Interviewer: The target is a DUF1540 domain-containing protein from Cellulosilyticum, possibly just one domain of it: MPQLRCSAQNCAHNSEQCCCRGEIKVAGNEAQHSENTFCSNFYEDQGGARNAVSQEPTVQMNVGCEATNCTHNNNCNCAADSIDVSGYNACNCDDTCCSSFYPK

The starting binder is a nanobody: EVQLVESGGGLVQPGGSLRLSCAASGRIGSIGYMGWYRQAPGKGRELVAGIKLSRGRTGYADSVKGRFTISRDNAKNTLYLQMNSLRPEDTAVYYCAFLSRYYRGDGYTTYSYWGQGTLVTVSS

A model of the two together, with the target as the first chain:
């Protein structure tokens, strides 16, 4: 299970650059670059129910991954030791990406 | 339901130019991704260029950067690919795609729409 750092502080699941979900999925089938990926579980914080899935941030979690061209992808799961998800000022999922994507 | 119709393919000499068009019908929305993919005979499909709908950010495959330009006419729901300085290795069937995003359950789901493709042949 990778360690996750996430800069999408506008996400309702984000707490101090950690994720309050127990699991996320990085999307981006046929991705060739990090910018072709995104966190499918991004949800913009609109001042309401922050951390609606989990109350405690987790450093390590299951990361599903559709980006089969990534060297870290093992059977649609991330096998990296740690990853970064970027999303500064994100308004929707397409403003996020997996910055740890590395093409085969 | 979205339908995509490509046009503008053809035979062109090396160094030449073509402009591909993709007319979209149906609701495109403000989130998602539209792009051009290509597939040469016996090879896998690859992303050539794309636009993220929400902010209009474009991206290109390294092999076409500086030669191809993607653009979108929002009023006409049409995606364009201007292909300049064409090379024989650009020969492929070019497909227009719309990767629709919608929120369901606890995450975004992608539904992909594809055109039928338009053939581009670059040879002398």

How does it sit?

Designer: Structures and outcomes here are computed predictions, not measurements. Numbering is sequential along each chain, not by an antibody scheme. The binder's CDR1 and CDR2 meet the target around Asn92, Asp94 and Asp95. In CDR3, Arg101 forms a salt bridge with target Asp94, and Tyr108 pairs backbones with target Ser40.

Interviewer: Does Ile31Tyr/Gly32Ser weaken or strengthen binding?

Designer: Weakens it sharply, by prediction, leaving no reliable pose. Binder Ile31 rests against target Asn92, and Gly32's backbone hydrogen-bonds to target Asp94. Both substitutions add bulk to CDR1, but their effects can't be separated.

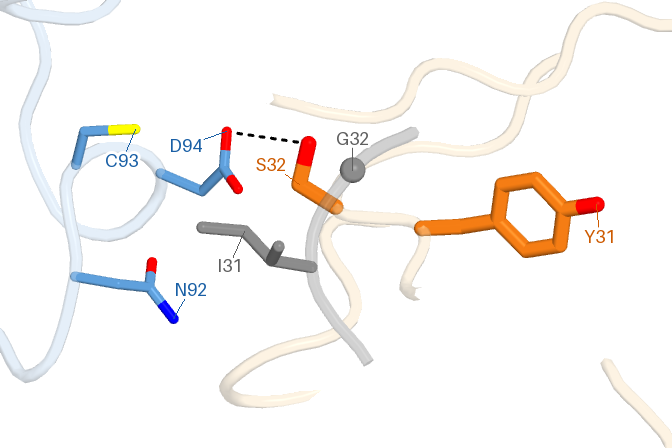
Ile31Tyr/Gly32Ser near target Asn92 and Asp94, with old side chains gray, new ones orange and target residues blue. These views use one predicted model apiece and draw its polar contacts as dashes; the discussion ignores those that don't recur across predictions.

Interviewer: What's the outcome of Ile31Val/Arg57Asn/Tyr103Met/Asp106Phe?

Designer: A large predicted reduction, with no dependable placement. In CDR3, Tyr103 lies against target Tyr43, and Asp106 forms a salt bridge with target Arg21, which phenylalanine cannot replace. Arg57 has no steady contact to lose.

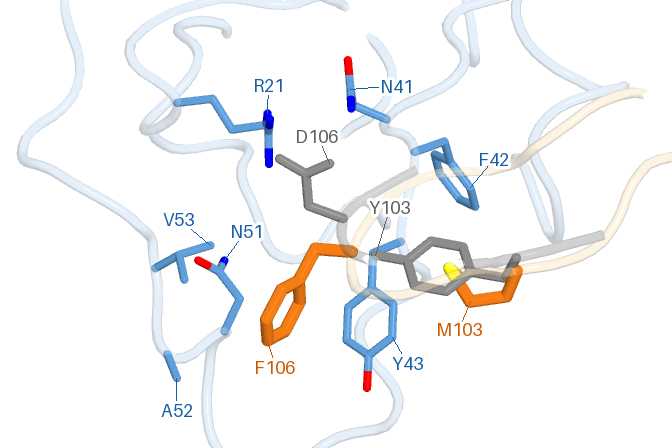
Asp106Phe/Tyr103Met near target Arg21, Asn41 and Tyr43.

Interviewer: I'm tempted to drop Lys52Arg/Arg55Asp/Gly107Leu/Tyr108Leu. Would I miss a better binder?

Designer: No, predicted binding collapses, and the pose is uncertain. Binder Arg55 pairs with target Asp95, so aspartate could turn attraction into repulsion. Lys52's hydrogen bonds to the backbone of target Glu35 and Asp94 are also at stake.

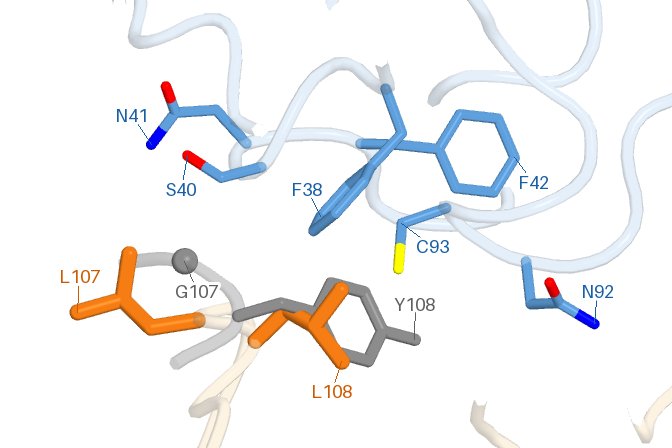
Tyr108Leu/Gly107Leu, overlaid on the earlier pose, near target Phe38, Ser40 and Cys93.

Interviewer: Hypothetically, would Ile31Asp/Arg55Tyr make binding worse or better?

Designer: Much worse, in the prediction, with no clear docking position. Removing CDR2's positive Arg55 while adding a negative charge to CDR1 probably suits target Asp94 and Asp95 poorly.

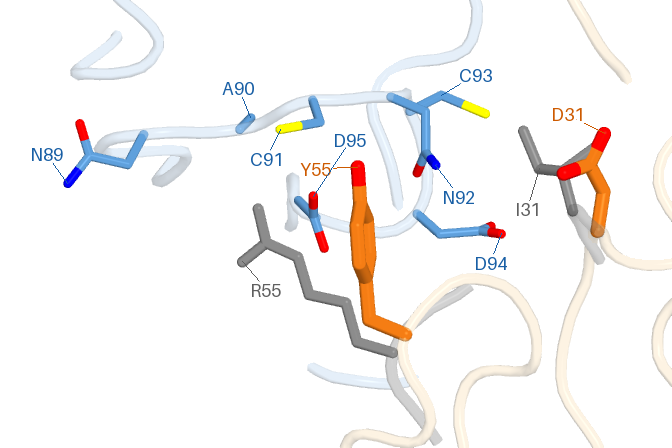
Arg55Tyr/Ile31Asp near target Asn92, Asp94 and Asp95.

Interviewer: Does Tyr33Leu/Thr109Ser weaken or strengthen binding?

Designer: Strengthens it, as modelled, and this becomes the running best. Binder Tyr33 only grazes target Asn36, and Leu33 makes no steady contact; neither does threonine or serine at 109 in CDR3. The contacts don't explain the gain.

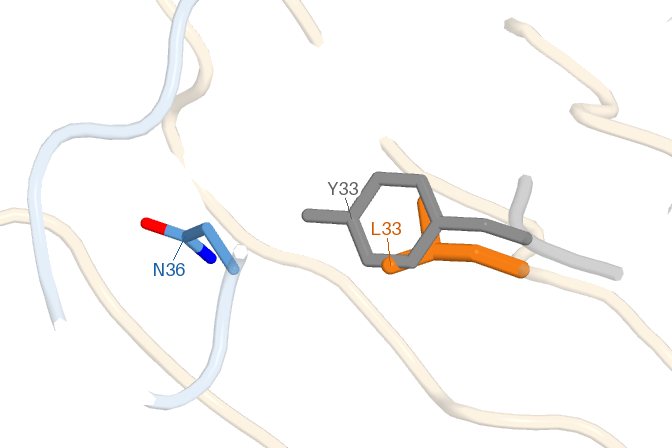
Tyr33Leu near target Asn36.

Interviewer: On that background, what comes of Arg55Pro/Arg101Tyr/Asp106Ser/Tyr108Pro?

Designer: A steep predicted reduction, without a trustworthy pose. The side chains forming salt bridges to target Asp95, Asp94 and Arg21 all go. Proline at 108 also lacks a backbone NH, which may disrupt pairing with target Ser40.

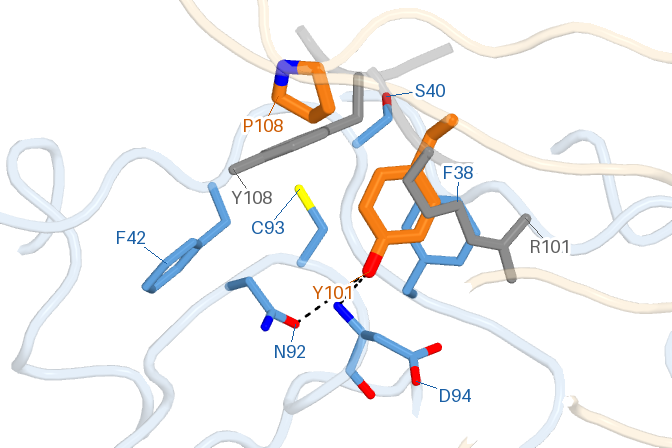
Arg101Tyr/Tyr108Pro near target Phe38, Ser40 and Asp94.

Interviewer: Would skipping Leu33Tyr/Ser112Thr mean missing a better binder?

Designer: No, predicted binding declines. Binder Tyr33 again brushes target Asn36, position 112 stays without steady contact, and Arg101 loses its packing against target Cys93. This fits leucine being preferable in this setting, though the step doesn't isolate it.

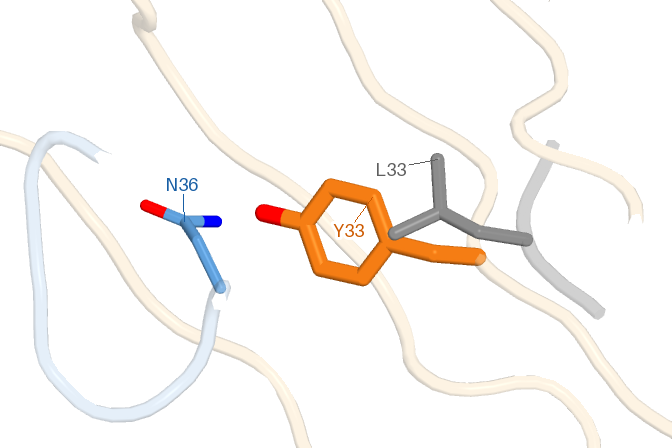
Leu33Tyr near target Asn36.

Interviewer: Would Gly32Tyr/Leu99Phe make it worse or better?

Designer: Far worse, by prediction, with no convincing pose. Binder Gly32 meets target Asp94 through its backbone, while Leu99 in CDR3 has no steady contact. The added rings may not fit with their present neighbors.

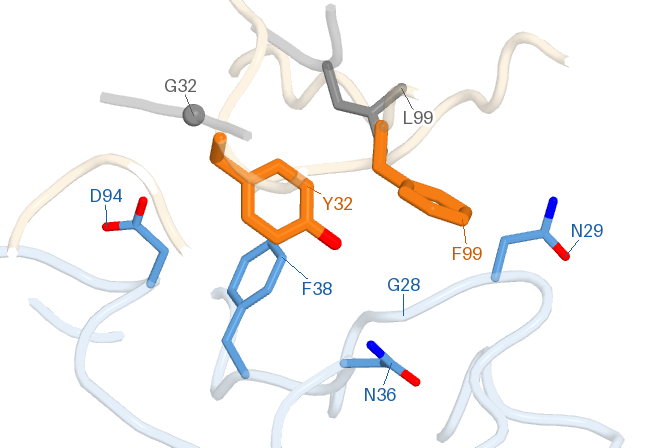
Gly32Tyr/Leu99Phe near target Asn36, Phe38 and Asp94.

Interviewer: Does Thr110Asn/Ser112Thr weaken or strengthen binding?

Designer: Weakens it greatly, in the prediction, despite new contacts. Where binder Thr110 just skims target Phe38, Asn110 packs against it and hydrogen-bonds to target Asn29. Thr112 reaches target Glu30, and the framework gains contacts with Glu30 and Gln32. Tyr103 leaves target Tyr43, but that hardly explains so large a fall.

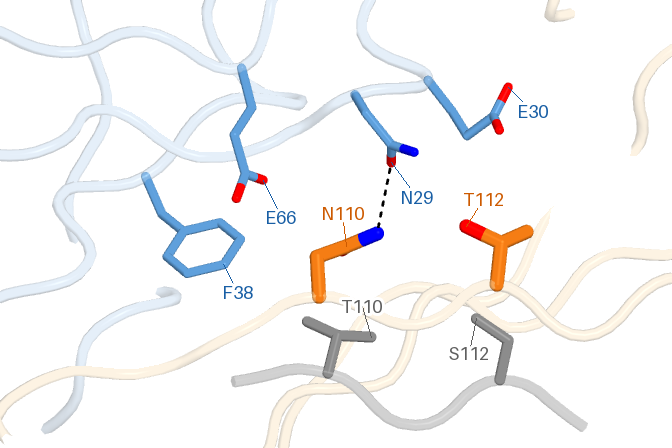
Thr110Asn/Ser112Thr near target Asn29, Glu30 and Phe38.

Interviewer: What's the outcome of Ile31Val/Lys52Arg/Tyr103Gly/Gly107Arg?

Designer: A large predicted reduction, with placement unresolved. Arginine keeps binder Lys52's charge, but its broader tip may not fit against the backbone of target Glu35 and Asp94. Glycine at 103 also removes the ring touching target Tyr43.

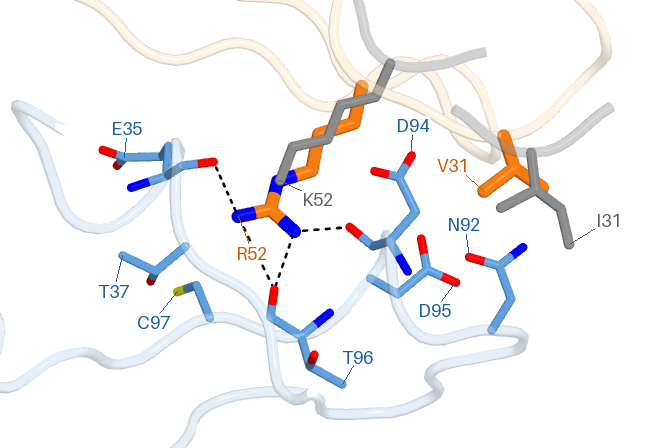
Lys52Arg/Ile31Val near target Glu35, Asn92 and Asp94.

Interviewer: I'm inclined to drop Ser54Glu/Tyr108Asn. Would I miss anything?

Designer: No, expected binding falls steeply, and no firm pose emerges. Binder Ser54 sits at the edge of target Asn92 and Asp95, where glutamate could be repelled. Asparagine offers less surface than Tyr108 for packing against target Ser40 and Cys93.

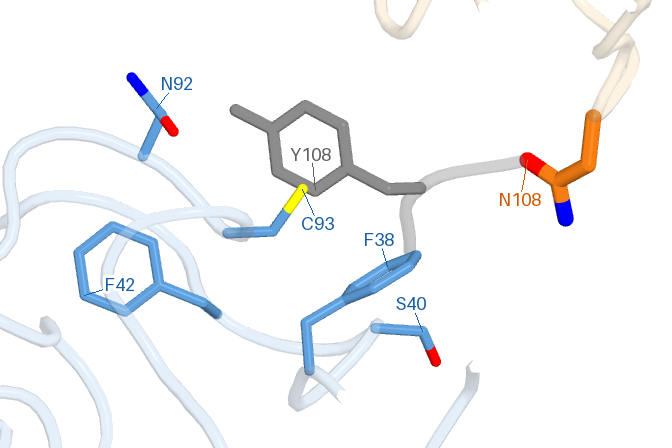
Tyr108Asn, overlaid on the earlier pose, near target Ser40 and Cys93.

Interviewer: Would Ile31His/Gly32Ser/Gly107Glu/Tyr108Phe be worse or better?

Designer: Much worse, as modelled, with no reliable pose. Phenylalanine keeps the ring at 108, but CDR1 changes too, and binder Gly107, beside target Ser40 and Asn41, gains bulk and charge. That leaves the value of tyrosine's hydroxyl unknown.

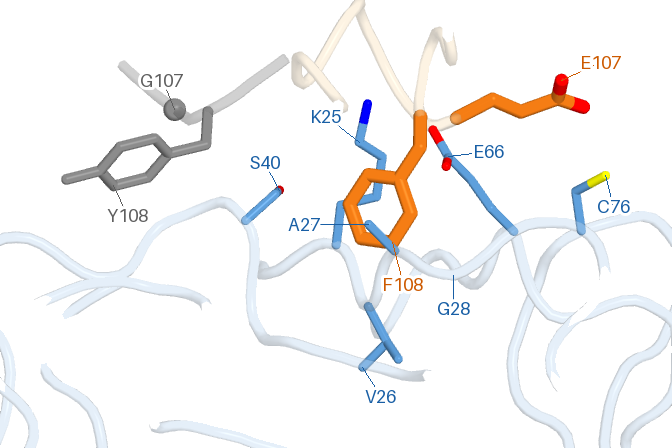
Tyr108Phe/Gly107Glu, overlaid on the earlier pose, near target Lys25, Ser40 and Glu66.

Interviewer: Does Arg55Phe/Tyr108Lys weaken or strengthen binding?

Designer: Weakens it heavily, by prediction, leaving the pose in doubt. Phenylalanine can't reproduce binder Arg55's salt bridge to target Asp95 or a side-chain hydrogen bond to target Asn89's backbone. Lysine meanwhile puts a flexible, charged chain where a ring packs.

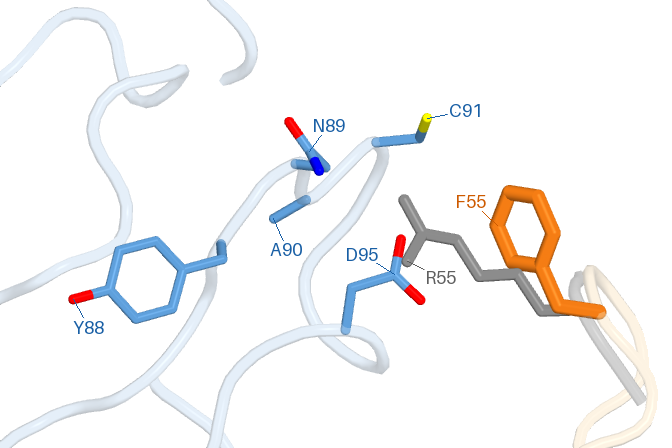
Arg55Phe, overlaid on the earlier pose, near target Asn89 and Asp95.

Interviewer: What comes of Gly107Pro/Tyr108Leu?

Designer: A severe predicted reduction, with no settled placement. Both sit where CDR3 pairs with target Ser40's backbone. Proline may restrict a shape that glycine allows, and leucine may pack less well than tyrosine.

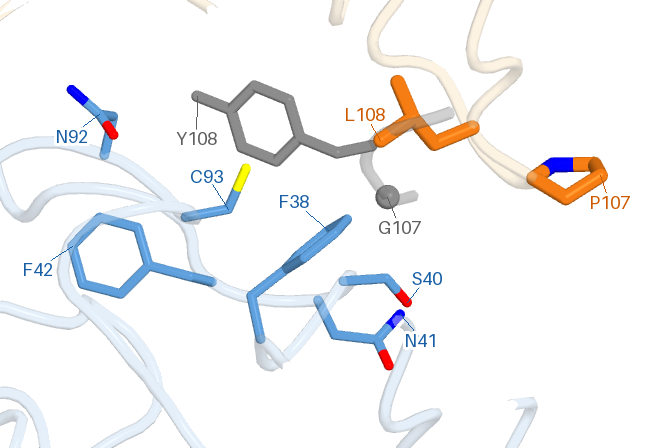
Tyr108Leu/Gly107Pro, overlaid on the earlier pose, near target Ser40, Asn41 and Cys93.

Interviewer: If I drop Lys52Asn/Gly59Pro, do I miss a better binder?

Designer: No, modelled binding declines. In CDR2, Asn52 keeps the hydrogen bond to target Asp94's backbone but loses the packing there and the bond to target Glu35. Pro59 gains contact with Glu35, yet that apparently doesn't make up for lysine's reach and charge.

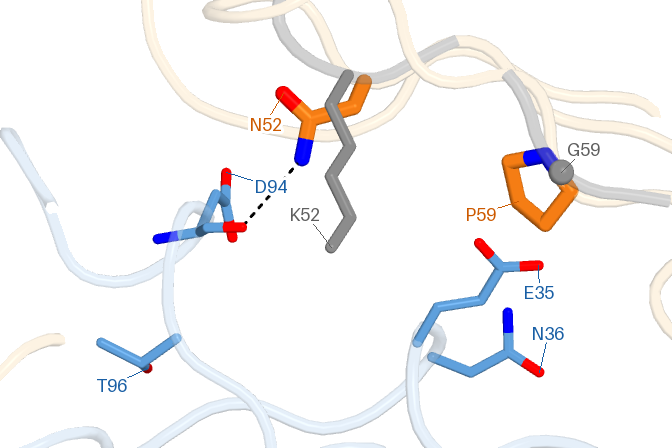
Lys52Asn/Gly59Pro near target Glu35 and Asp94.

Interviewer: Hypothetically, would Gly32Tyr/Leu33Tyr/Leu99Phe/Thr110Asn be worse or better?

Designer: Better, by prediction, and it becomes the running best. The pose shifts. Binder Tyr32 packs against target Asn36, Phe38 and Asp94 and hydrogen-bonds to Asn36's backbone. Tyr33 and framework Tyr37 hydrogen-bond to target His33. Phe99, where leucine made no steady contact, covers target Glu30, Ala31 and Asn36, while Asn110 hydrogen-bonds to target Gly28 and Asn29. Packing against target Asn92, Cys93 and Asp95 is lost by Ile31, Arg101 and Arg55 respectively.

Each substitution appeared earlier in a losing step, so they seem to depend on one another, perhaps because the shifted pose accommodates the rings.

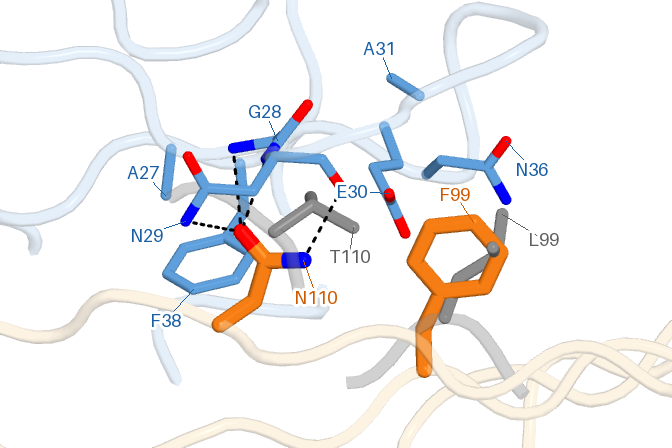
Thr110Asn/Leu99Phe near target Asn29, Glu30, Asn36 and Phe38, with the old binder overlaid on the new pose.

Interviewer: From there, does Ser54Asp/Arg55Lys/Tyr108Lys/Ser112Lys weaken or strengthen binding?

Designer: Weakens it drastically, as computed, with no credible pose. Binder Ser54 now hydrogen-bonds to target Asp95, which aspartate would likely repel. Tyr108's ring against target Phe38 and Cys93 also goes, and the bonds from Arg55 to target Asn89 and Ser112 to target Glu30 are at risk.

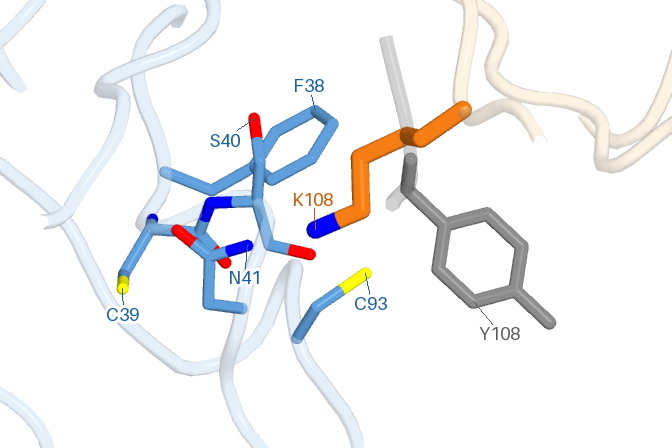
Tyr108Lys, overlaid on the earlier pose, near target Phe38, Ser40 and Cys93.

Interviewer: What's the outcome of Tyr32Phe/Arg104Asp/Asn110Ser/Ser112Thr?

Designer: No meaningful predicted shift, so the running best stays. Binder Phe32 keeps the packing but loses the hydrogen bond to target Asn36. Asp104 trades arginine's salt bridge with target Glu66 for one with target Lys25, removing a like-charge pairing. Ser110 still bonds to the backbone of target Gly28 and Asn29, and Thr112 adds bonds to Asn29. Gains and losses may cancel.

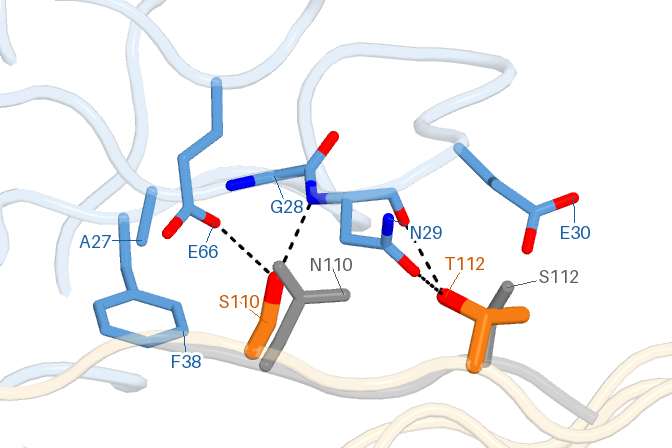
Asn110Ser/Ser112Thr near target Gly28, Asn29, Glu30 and Glu66.

Interviewer: I'm tempted to drop Tyr32Trp/Phe99Tyr. Would I miss a better binder?

Designer: No, predicted binding declines. Binder Trp32 packs against the same residues but loses the bond to target Asn36. Tyr99 keeps Asn36 but leaves target Glu30 and Ala31, and Tyr33 and Tyr37 lose contacts with target His33. The larger side chains may disturb a close fit.

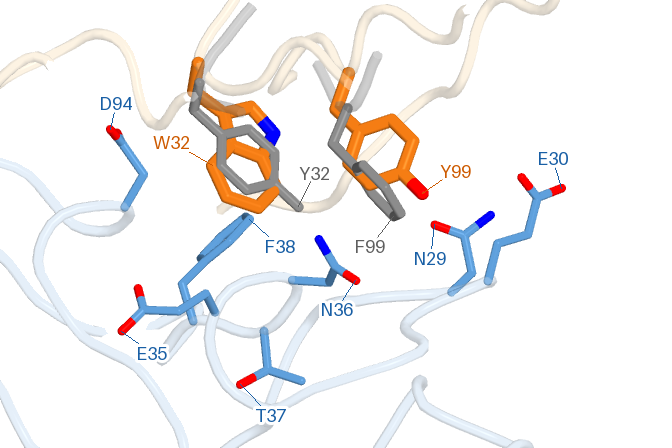
Tyr32Trp/Phe99Tyr near target Glu30, Asn36, Phe38 and Asp94.

Interviewer: Which design comes out best overall?

Designer: The one carrying Gly32Tyr/Leu99Phe/Thr109Ser/Thr110Asn, with Tyr33 restored. It is predicted to bind far better than the start, with moderate confidence in its interface.

Its sequence is: EVQLVESGGGLVQPGGSLRLSCAASGRIGSIYYMGWYRQAPGKGRELVAGIKLSRGRTGYADSVKGRFTISRDNAKNTLYLQMNSLRPEDTAVYYCAFFSRYYRGDGYSNYSYWGQGTLVTVSS

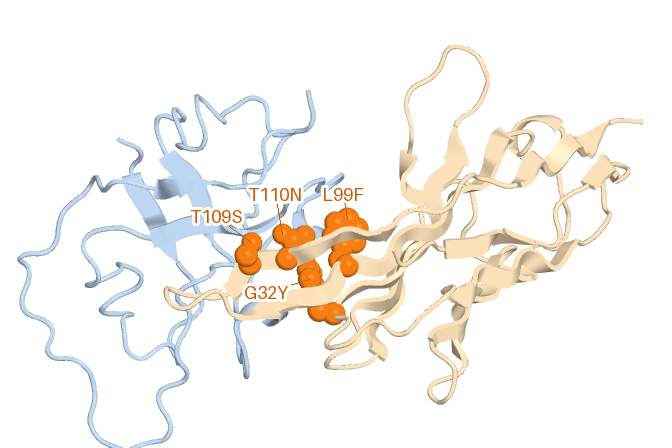
The whole final complex, target pale blue and binder pale orange, with side chains that differ from the start as orange spheres.

Interviewer: So what does this target want from a binder?

Designer: The predictions favor positive side chains facing its acidic residues: binder Lys52 by target Glu35 and Asp94, and Arg101 by Asp94. Nearby, they favor keeping Ser54 for target Asp95 and Arg55 for target Asn89's backbone.

They also favor aromatic rings at binder 32, 33 and 99, covering the target from Glu30 to Phe38, introduced together with a small polar side chain at 110 that bonds to target Gly28 and Asn29. Tyrosine or phenylalanine appears workable at 32, and asparagine or serine at 110. Binder Tyr108 pairs backbones with target Ser40 and packs against Phe38 and Cys93; every step replacing it or Gly107 fares far worse, though always alongside other substitutions.

The predictions argue against acidic side chains near target Asp94 and Asp95, proline at binder 107 or 108, and enlarging the rings at 32 and 99 together. They also caution against discarding a substitution because one combination containing it fares badly.